The target is an antitermination protein from Pseudomonas, possibly a single domain of it.

Target sequence: MYTQHNSFKNDFNFNFTTESFKFDSAECKALIADAIKIYDNPMLNYKKVFVSAPSLSMFATAAVELAKAGYSILESERAHAASLGNFAIRFVKPHSMQAEERKWIEESVQEQYVTKTEANAVAYKAKLKADLLAEEKAREAAKQAKAAADKDAKMQAEADKKFQALLEQEGIE

Starting minibinder sequence: SRAERRRERRQLPGYPEMIEFITRYVRRELENSETRDFSEANIEQNVRFELLNVAGEVVDDDVDEIVERLL

This is the structural model for those sequences.
Amino acid sequence: MYTQHNSFKNDFNFNFTTESFKFDSAECKALIADAIKIYDNPMLNYKKVFVSAPSLSMFATAAVELAKAGYSILESERAHAASLGNFAIRFVKPHSMQAEERKWIEESVQEQYVTKTEANAVAYKAKLKADLLAEEKAREAAKQAKAAADKDAKMQAEADKKFQALLEQEGIE
Amino acid sequence: SRAERRRERRQLPGYPEMIEFITRYVRRELENSETRDFSEANIEQNVRFELLNVAGEVVDDDVDEIVERLL
């Protein structure tokens, strides 16, 4: 009996941002291409499964069964042998499984892209409405400030007139 | 020397993309976490976990590359 550790859908998480307000086919394709580059990255293990067995004979049996299912061993991959008899190596997934995982990535990125562009459109509309309201409030505030300044200038001029009249009445220079 | 090893390692196929991928992933996880713990110790722990999980090996130079970008 051997164990196989494959958690692709739980482990693959391609994060991206977009400022687009609507679906852009070229941008979506570029994001998908970037996600596929991560999947295909030789430094990462997305195309591989970690296989372990407690004995050499069990491991050899597992290798035969995996080969029948289309798995292969990378020539550069090291096998692990623990002092207590565990044998482990990473196998490369069958091409058909990789094709299914790449399709899942494409669909996942596209779905996220649609969701994010729709969220951006909502946020843009909200910001535009807020900006238009702020513009109207600023215009009204400027109108009121001008009216207040005009009123204050008129009151100052009247006070100056009365002040001067008092100075003349009292003979003061 | 450490500088020479890091320079040589940066030449490996897919290395810059792997570093950037894990850096962005860890940054987002820390920013979205309830604790929002940005201490160097917590950053390093998260970086080591992700390297082990998706690259299958934790290399100290790779940890340094990612941690430096997150600080």
């Amino acid at each position: 009996m051997y164990t196989q550790h494959n958690s692709f859908k739980n482990d693959f998480n391609f994060n991206f941002t977009t400022e687009s307000f609507k679906f852009d086919s070229a941008e979506c394709k570029a994001l998908i291409a970037d996600a596929i580059k991560i999947y295909d990255n030789p430094m990462l293990n997305y195309k591989k499964v970690f296989v372990s067995a407690p004995s050499l004979s069990m491991f050899a049996t597992a290798a035969v069964e995996l080969a029948k299912a289309g798995y292969s061993i990378l020539e550069s991959e090291r096998a692990h042998a623990a002092s207590l008899g565990n044998f482990a190596i990473r196998f490369v997934k069958p091409h058909s499984m990789q094709a299914e995982e790449r399709k899942w990535i494409e669909e996942s990125v596209q779905e996220q892209y649609v969701t994010k562009t729709e969220a951006n459109a909502v946020a843009y509309k909200a910001k535009l409405k807020a900006d238009l309201l702020a513009e109207e409030k600023a215009r009204e505030a400027a109108k009121q400030a001008k009216a207040a300044a005009d009123k204050d200038a008129k009151m100052q001029a009247e006070a100056d007139k009365k002040f001067q009249a008092l100075l003349e009445q009292e003979g003061i220079e | 020397s450490r500088a020479e090893r890091r320079r040589e390692r940066r030449q490996l196929p897919g290395y810059p993309e792997m570093i950037e991928f894990i850096t962005r992933y860890v940054r987002r996880e820390l920013e979205n976490s309830e604790t929002r713990d940005f201490s160097e110790a917590n950053i390093e722990q998260n970086v080591r976990f992700e390297l082990l999980n998706v690259a299958g090996e934790v290399v100290d130079d790779d940890v340094d590359e990612i941690v430096e970008r997150l600080l």

All structures, and all judgments of whether a replacement strengthens, weakens or preserves binding, are computed rather than measured.

The binder bearing G14E is predicted to fall far short of the starting design, which remains the running best. Binder Gly14 lies in a loop and hydrogen bonds through its backbone to target Asn41. With glutamate there, the binder cannot be placed reliably on the target. The loop may need glycine's small size or backbone freedom.

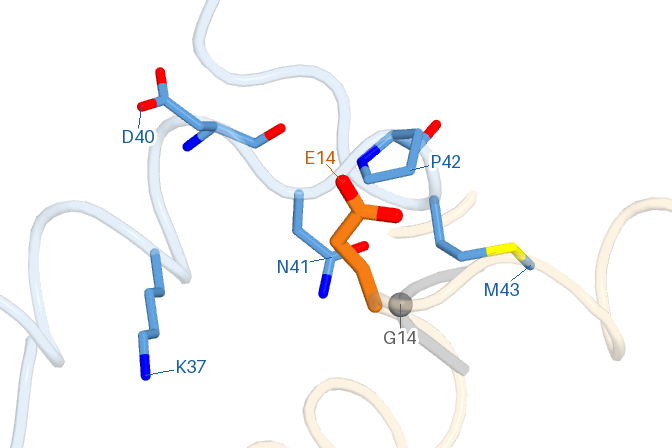
G14E laid onto the earlier design's pose, with the old residue in gray, the new one in orange, and target residues including Asn41, Pro42 and Met43 in blue. Only one of the repeated predictions is pictured each time, with dashes for its possible hydrogen bonds; a bond that most other predictions lack is treated as absent in the text.

The G56Y variant is a weaker binder than the running best in the prediction. Binder Gly56, also in a loop, only grazes target Asn45 and Arg90, whereas tyrosine rests against both, reaches target Phe50 and hydrogen bonds to the backbone of target His5. These added contacts do not explain the decline.

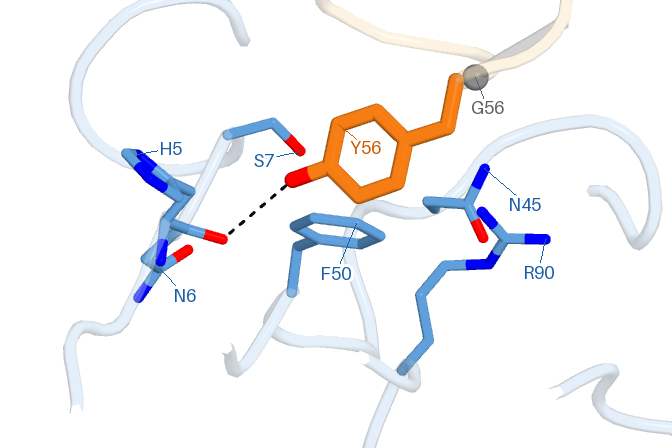
G56Y with target His5, Asn45, Phe50 and Arg90.

Once R28Q is in the sequence, affinity is expected to be about unchanged, and the replacement is not kept. Arg28, in binder helix 2, lies against target Asn15 and near the like charge of target Lys116. Glutamine removes that charge pairing and adds a hydrogen bond to Asn15, with no evident net benefit.

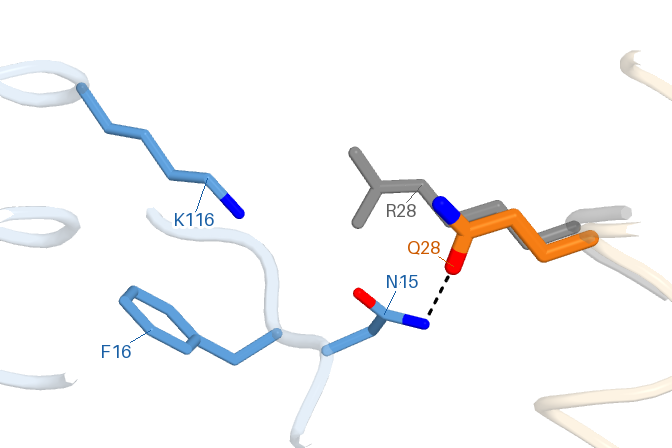
R28Q with target Asn15, Phe16 and Lys116.

For R28N, the computed binding outlook is positive, and this variant becomes the running best. Asparagine keeps the contact with target Asn15, and binder Phe21 gains one with target Leu44. Relief of repulsion from target Lys116 is unlikely to be the whole reason, since glutamine also removes the charge. The shorter side chain may let the helix settle more favorably.

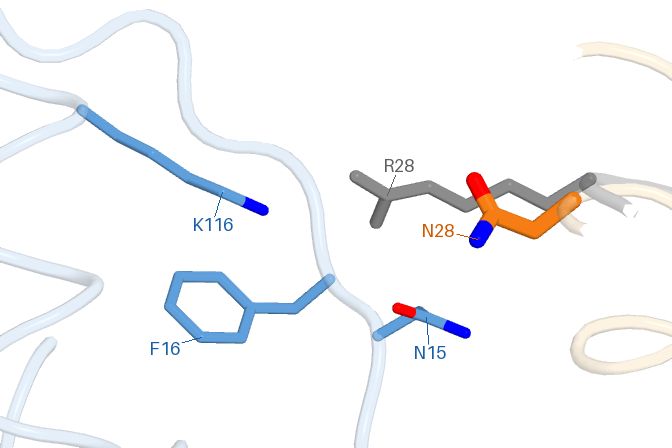
R28N with target Asn15, Phe16 and Lys116.

The binder bearing G14D/N28S is predicted to underperform the running best by a wide margin. Beforehand, binder Gly14 hydrogen bonds to target Asn41 and binder Asn28 meets target Asn15; afterward, no dependable model of the complex emerges. The replacements are not separated here, although the resemblance to G14E casts suspicion on the loss of glycine.

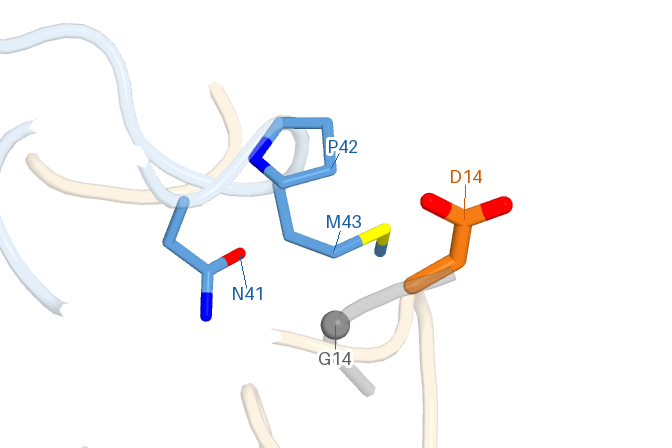
G14D laid onto the earlier design's pose, beside target Asn41, Pro42 and Met43.

The P13A/R24N variant is essentially no different from the running best in modelled binding and is set aside. In the binder loop, Pro13 brushes target Asn41, Pro42 and Met43, and alanine still brushes the last two. In helix 2, Arg24 skims target Phe14 and Asn15, and asparagine skims only Asn15. Binder Val54 also loses its contact with target Leu44. Both replaced side chains appear peripheral.

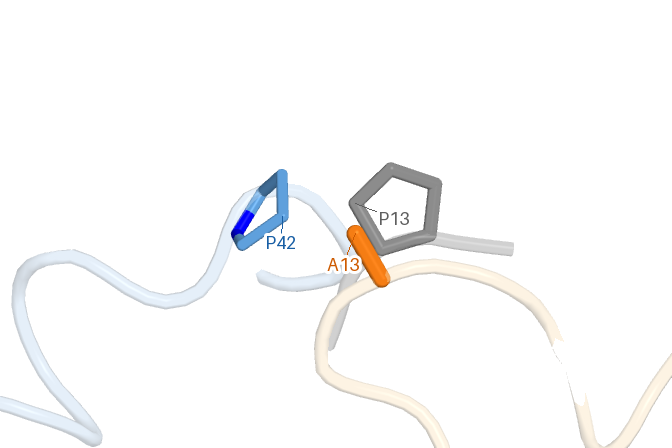
P13A with target Pro42.

With F21H in the sequence, predicted affinity is higher, and the replacement is carried forward. In the running best, Phe21 of binder helix 2 sits against target Ile38, Leu44 and Tyr46. Histidine keeps the Ile38 contact, trades Leu44 for target Asn13 and hydrogen bonds to Tyr46. A ring with polar nitrogens plausibly suits this partly polar site better than a purely hydrocarbon one.

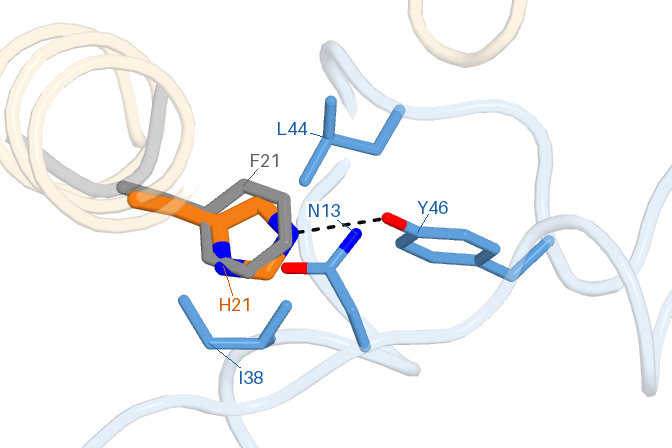
F21H with target Asn13, Ile38, Leu44 and Tyr46.

The computed outlook for G14Y/Y15D is strongly negative. The pair alters binder Gly14, whose backbone engages target Asn41, and exchanges the ring of binder Tyr15, which leans on target Met43 from helix 2, for a short acid. The variant has no trustworthy placement on the target. Either replacement could be responsible, and the result agrees with the earlier losses of Gly14.

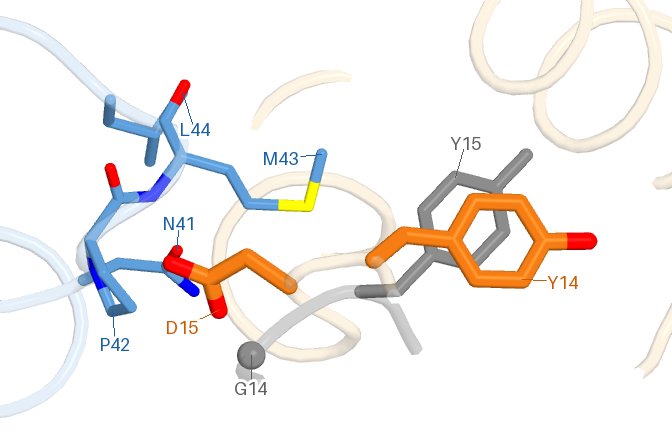
G14Y/Y15D laid onto the earlier design's pose, beside target Asn41, Pro42, Met43 and Leu44.

The binder bearing E17D is predicted to perform like the running best, which stays in place. Glu17, in binder helix 2, makes only glancing contact with target Ile38 and Asn41, while the shorter aspartate forms a salt bridge with target Lys37. Ion pairs on a protein surface often yield little because both partners must shed water, which may apply here.

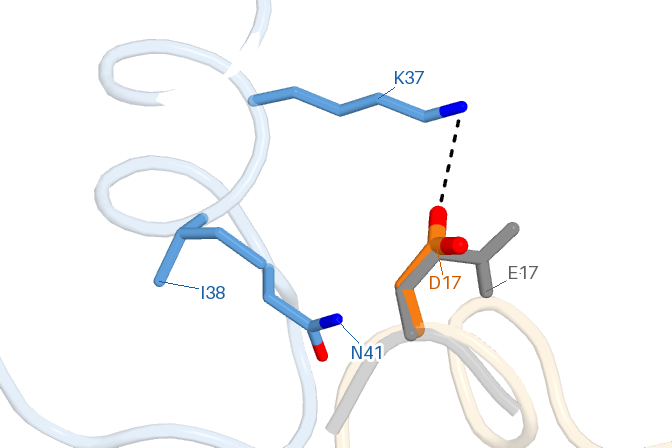
E17D with target Lys37, Ile38 and Asn41.

The M18V variant is modelled as a weaker binder than the running best. Met18, in binder helix 2, nestles against target Met43 and Leu44, and valine still touches both. Binder Arg24 gains contact with target Asn15, and binder Val54 loses target Leu44, a loss that P13A/R24N tolerates. Short, branched valine may fill this hydrophobic site less well than flexible methionine, and it is generally less favorable in a helix.

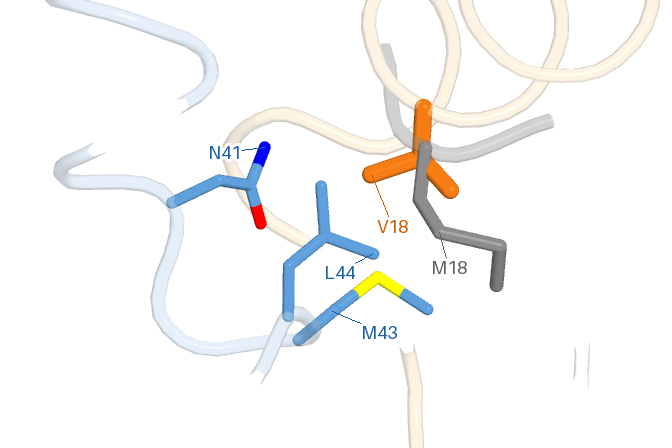
M18V with target Asn41, Met43 and Leu44.

Once G56D is in the sequence, affinity is expected to stay much the same, so glycine is retained. In place of glycine's faint contacts, binder Asp56 forms salt bridges with target Lys48 and Arg90, lies against target Met43 and Arg90, and hydrogen bonds to both through its backbone. Binder Asn53 gains a backbone hydrogen bond to target Asn45, while binder Val54 loses target Leu44. As with G56Y, a richer set of contacts at this position brings no predicted gain.

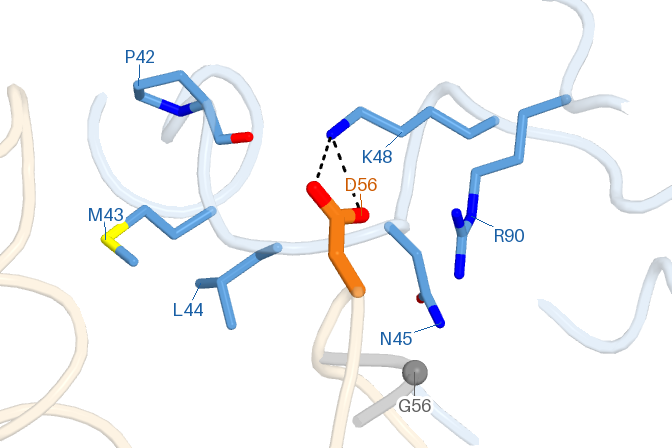
G56D with target Met43, Leu44, Asn45, Lys48 and Arg90.

For E17D/Y25N, the predicted binding outlook is positive, and both replacements enter the running best. Binder Asp17 again pairs with target Lys37. In binder helix 2, Tyr25 simply rests on target Asn13, whereas asparagine keeps that contact and hydrogen bonds to the Asn13 backbone and to target Asn15. Binder Asn28 also gains a hydrogen bond to Asn15. Because E17D alone is neutral, the gain probably comes from Y25N, whose small amide can match the polar groups of this target loop, although the two replacements may cooperate.

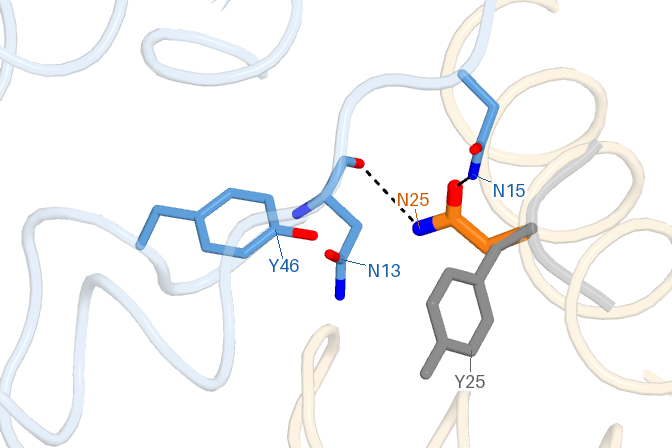
Y25N with target Asn13, Asn15 and Tyr46.

The binder bearing R24E/N53F underperforms the running best in the prediction. Binder Arg24 lightly touches target Asn15 and Phe16, and glutamate retains only the touch on Asn15. In binder helix 3, Asn53 grazes target Asp11, while phenylalanine finds no lasting partner. Binder His21 gains target Leu44, but binder Asn25 loses its hold on target Asn13, and binder Asn28 loses its hydrogen bond to target Asn15. Disruption of this polar network may explain the decline, which cannot be assigned to either replacement alone.

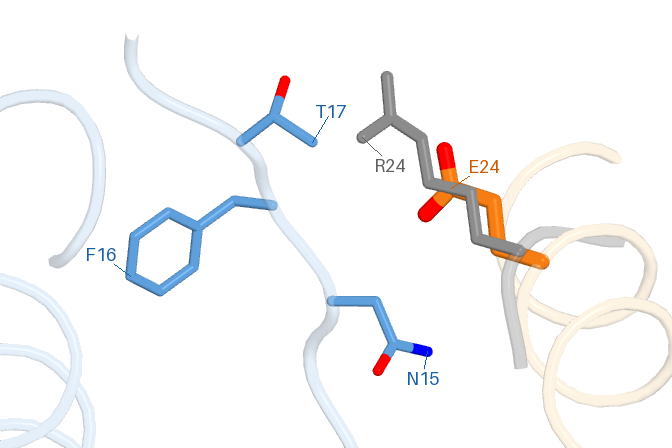
R24E with target Asn15, Phe16 and Thr17.

The N28S variant is about equal to the running best in computed binding and is not adopted. Serine preserves the hydrogen bond to target Asn15 while giving up asparagine's close fit against it. This tolerance, though seen in a later background, supports G14D as the damaging part of G14D/N28S.

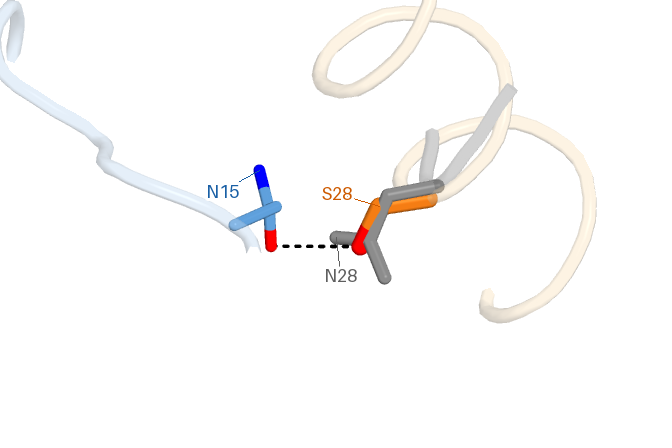
N28S with target Asn15.

With M18Q in the sequence, predicted affinity is far lower. Glutamine occupies methionine's place against target Met43 and Leu44, and binder Arg24 gains contact with target Asn15, so no lost contact accounts for the drop. The likely cost is pressing a polar amide against nonpolar side chains. Together with M18V, this suggests that binder position 18 needs both reach and hydrophobicity, especially the latter.

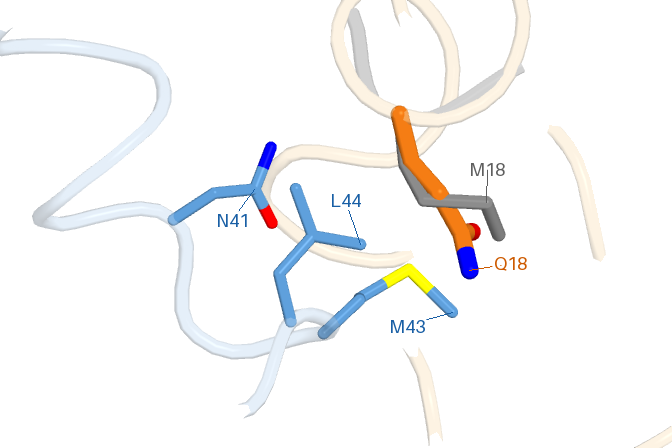
M18Q with target Asn41, Met43 and Leu44.

The modelled binding outlook for N28E is neutral, and asparagine stays. Glutamate remains against target Asn15 but lacks the hydrogen bond, so that bond appears dispensable. Since glutamate is as long as glutamine, length alone does not explain the preferences at binder position 28, and the contacts leave asparagine's earlier advantage unresolved.

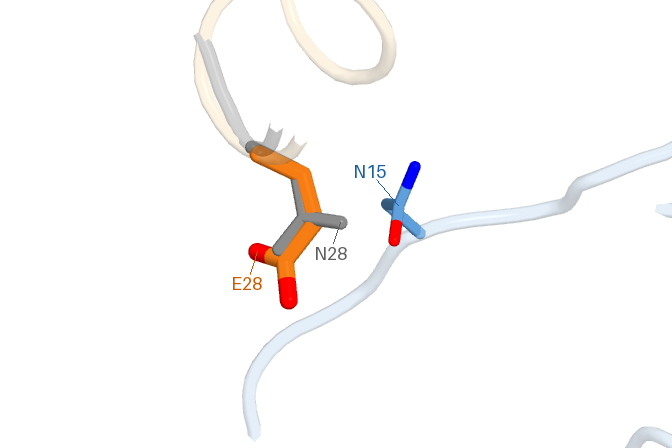
N28E with target Asn15.

The binder bearing E29L is expected to perform like the running best, and the replacement is not carried forward. Neither glutamate nor leucine at this position in binder helix 2 makes persistent contact with the target, which fits the indifference to so large a change in chemistry.

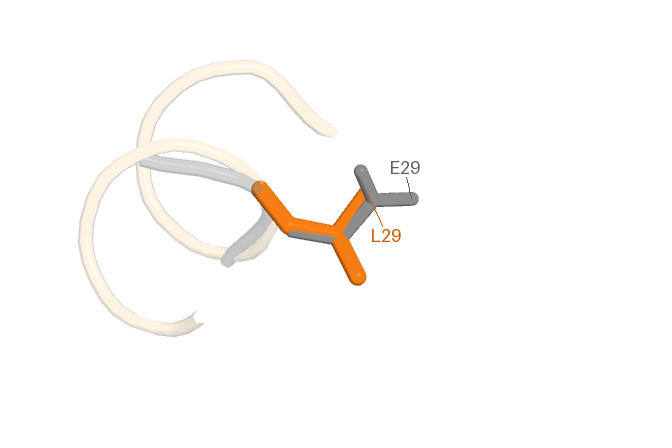
E29L, with no target residue close enough to be drawn.

The Y15Q variant is predicted to be a much weaker binder than the running best. Binder Tyr15 lies against target Met43, and with glutamine in its place the complex can no longer be modelled with confidence. Binder Gly14 is intact here, so the tyrosine appears to matter in its own right, probably because its broad aromatic face suits the methionine side chain.

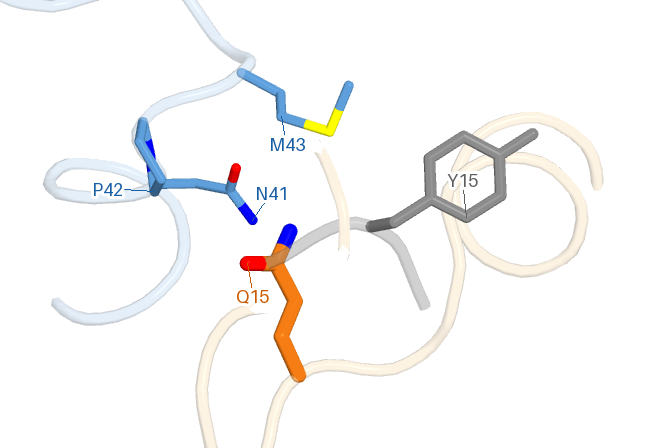
Y15Q laid onto the earlier design's pose, beside target Asn41, Pro42 and Met43.

The best design overall carries E17D/F21H/Y25N/R28N. It ranks far above the starting design in predicted binding, and its interface is modelled with confidence.

Final sequence: SRAERRRERRQLPGYPDMIEHITRNVRNELENSETRDFSEANIEQNVRFELLNVAGEVVDDDVDEIVERLL

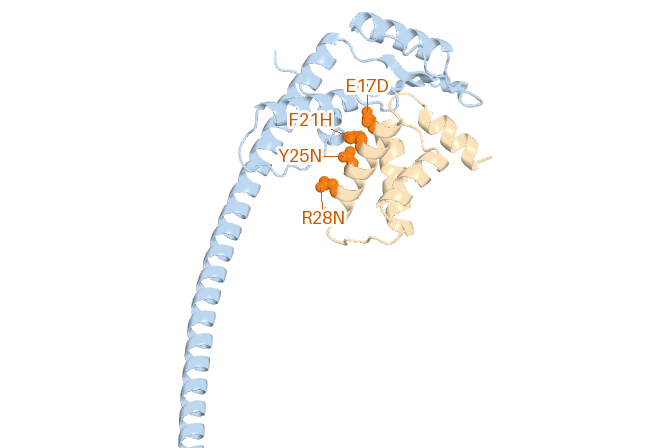
The whole final complex, with the target in pale blue, the binder in pale orange and the side chains that differ from the start as orange spheres.

The predictions favor a binder that covers target Met43 and Leu44 with nonpolar surface. Binder Leu12, Tyr15 and Met18 gather around Met43, with an aromatic ring preferred at position 15 and a long, flexible hydrophobic side chain at 18. Beside them, glycine is preferred at binder position 14, whose backbone bonds to target Asn41. From helix 3, binder Val54 meets target Leu44 and Tyr46, and the backbones of binder Val54 and Ala55 bond to target Asn45, although positions 12, 54 and 55 are not varied here.

Further along binder helix 2, the predictions favor compact polar side chains: histidine at 21 to bond with target Tyr46, asparagine at 25 to engage target Asn13 and Asn15, and asparagine at 28, where serine and glutamate serve about equally well. Aspartate at binder position 17 pairs with target Lys37 but offers no clear gain alone. The predictions disfavor replacing binder Gly14 or Tyr15, placing valine or a polar amide at 18, placing tyrosine at 56, and combining R24E with N53F. Added salt bridges or hydrogen bonds do not by themselves ensure better predicted binding to this target.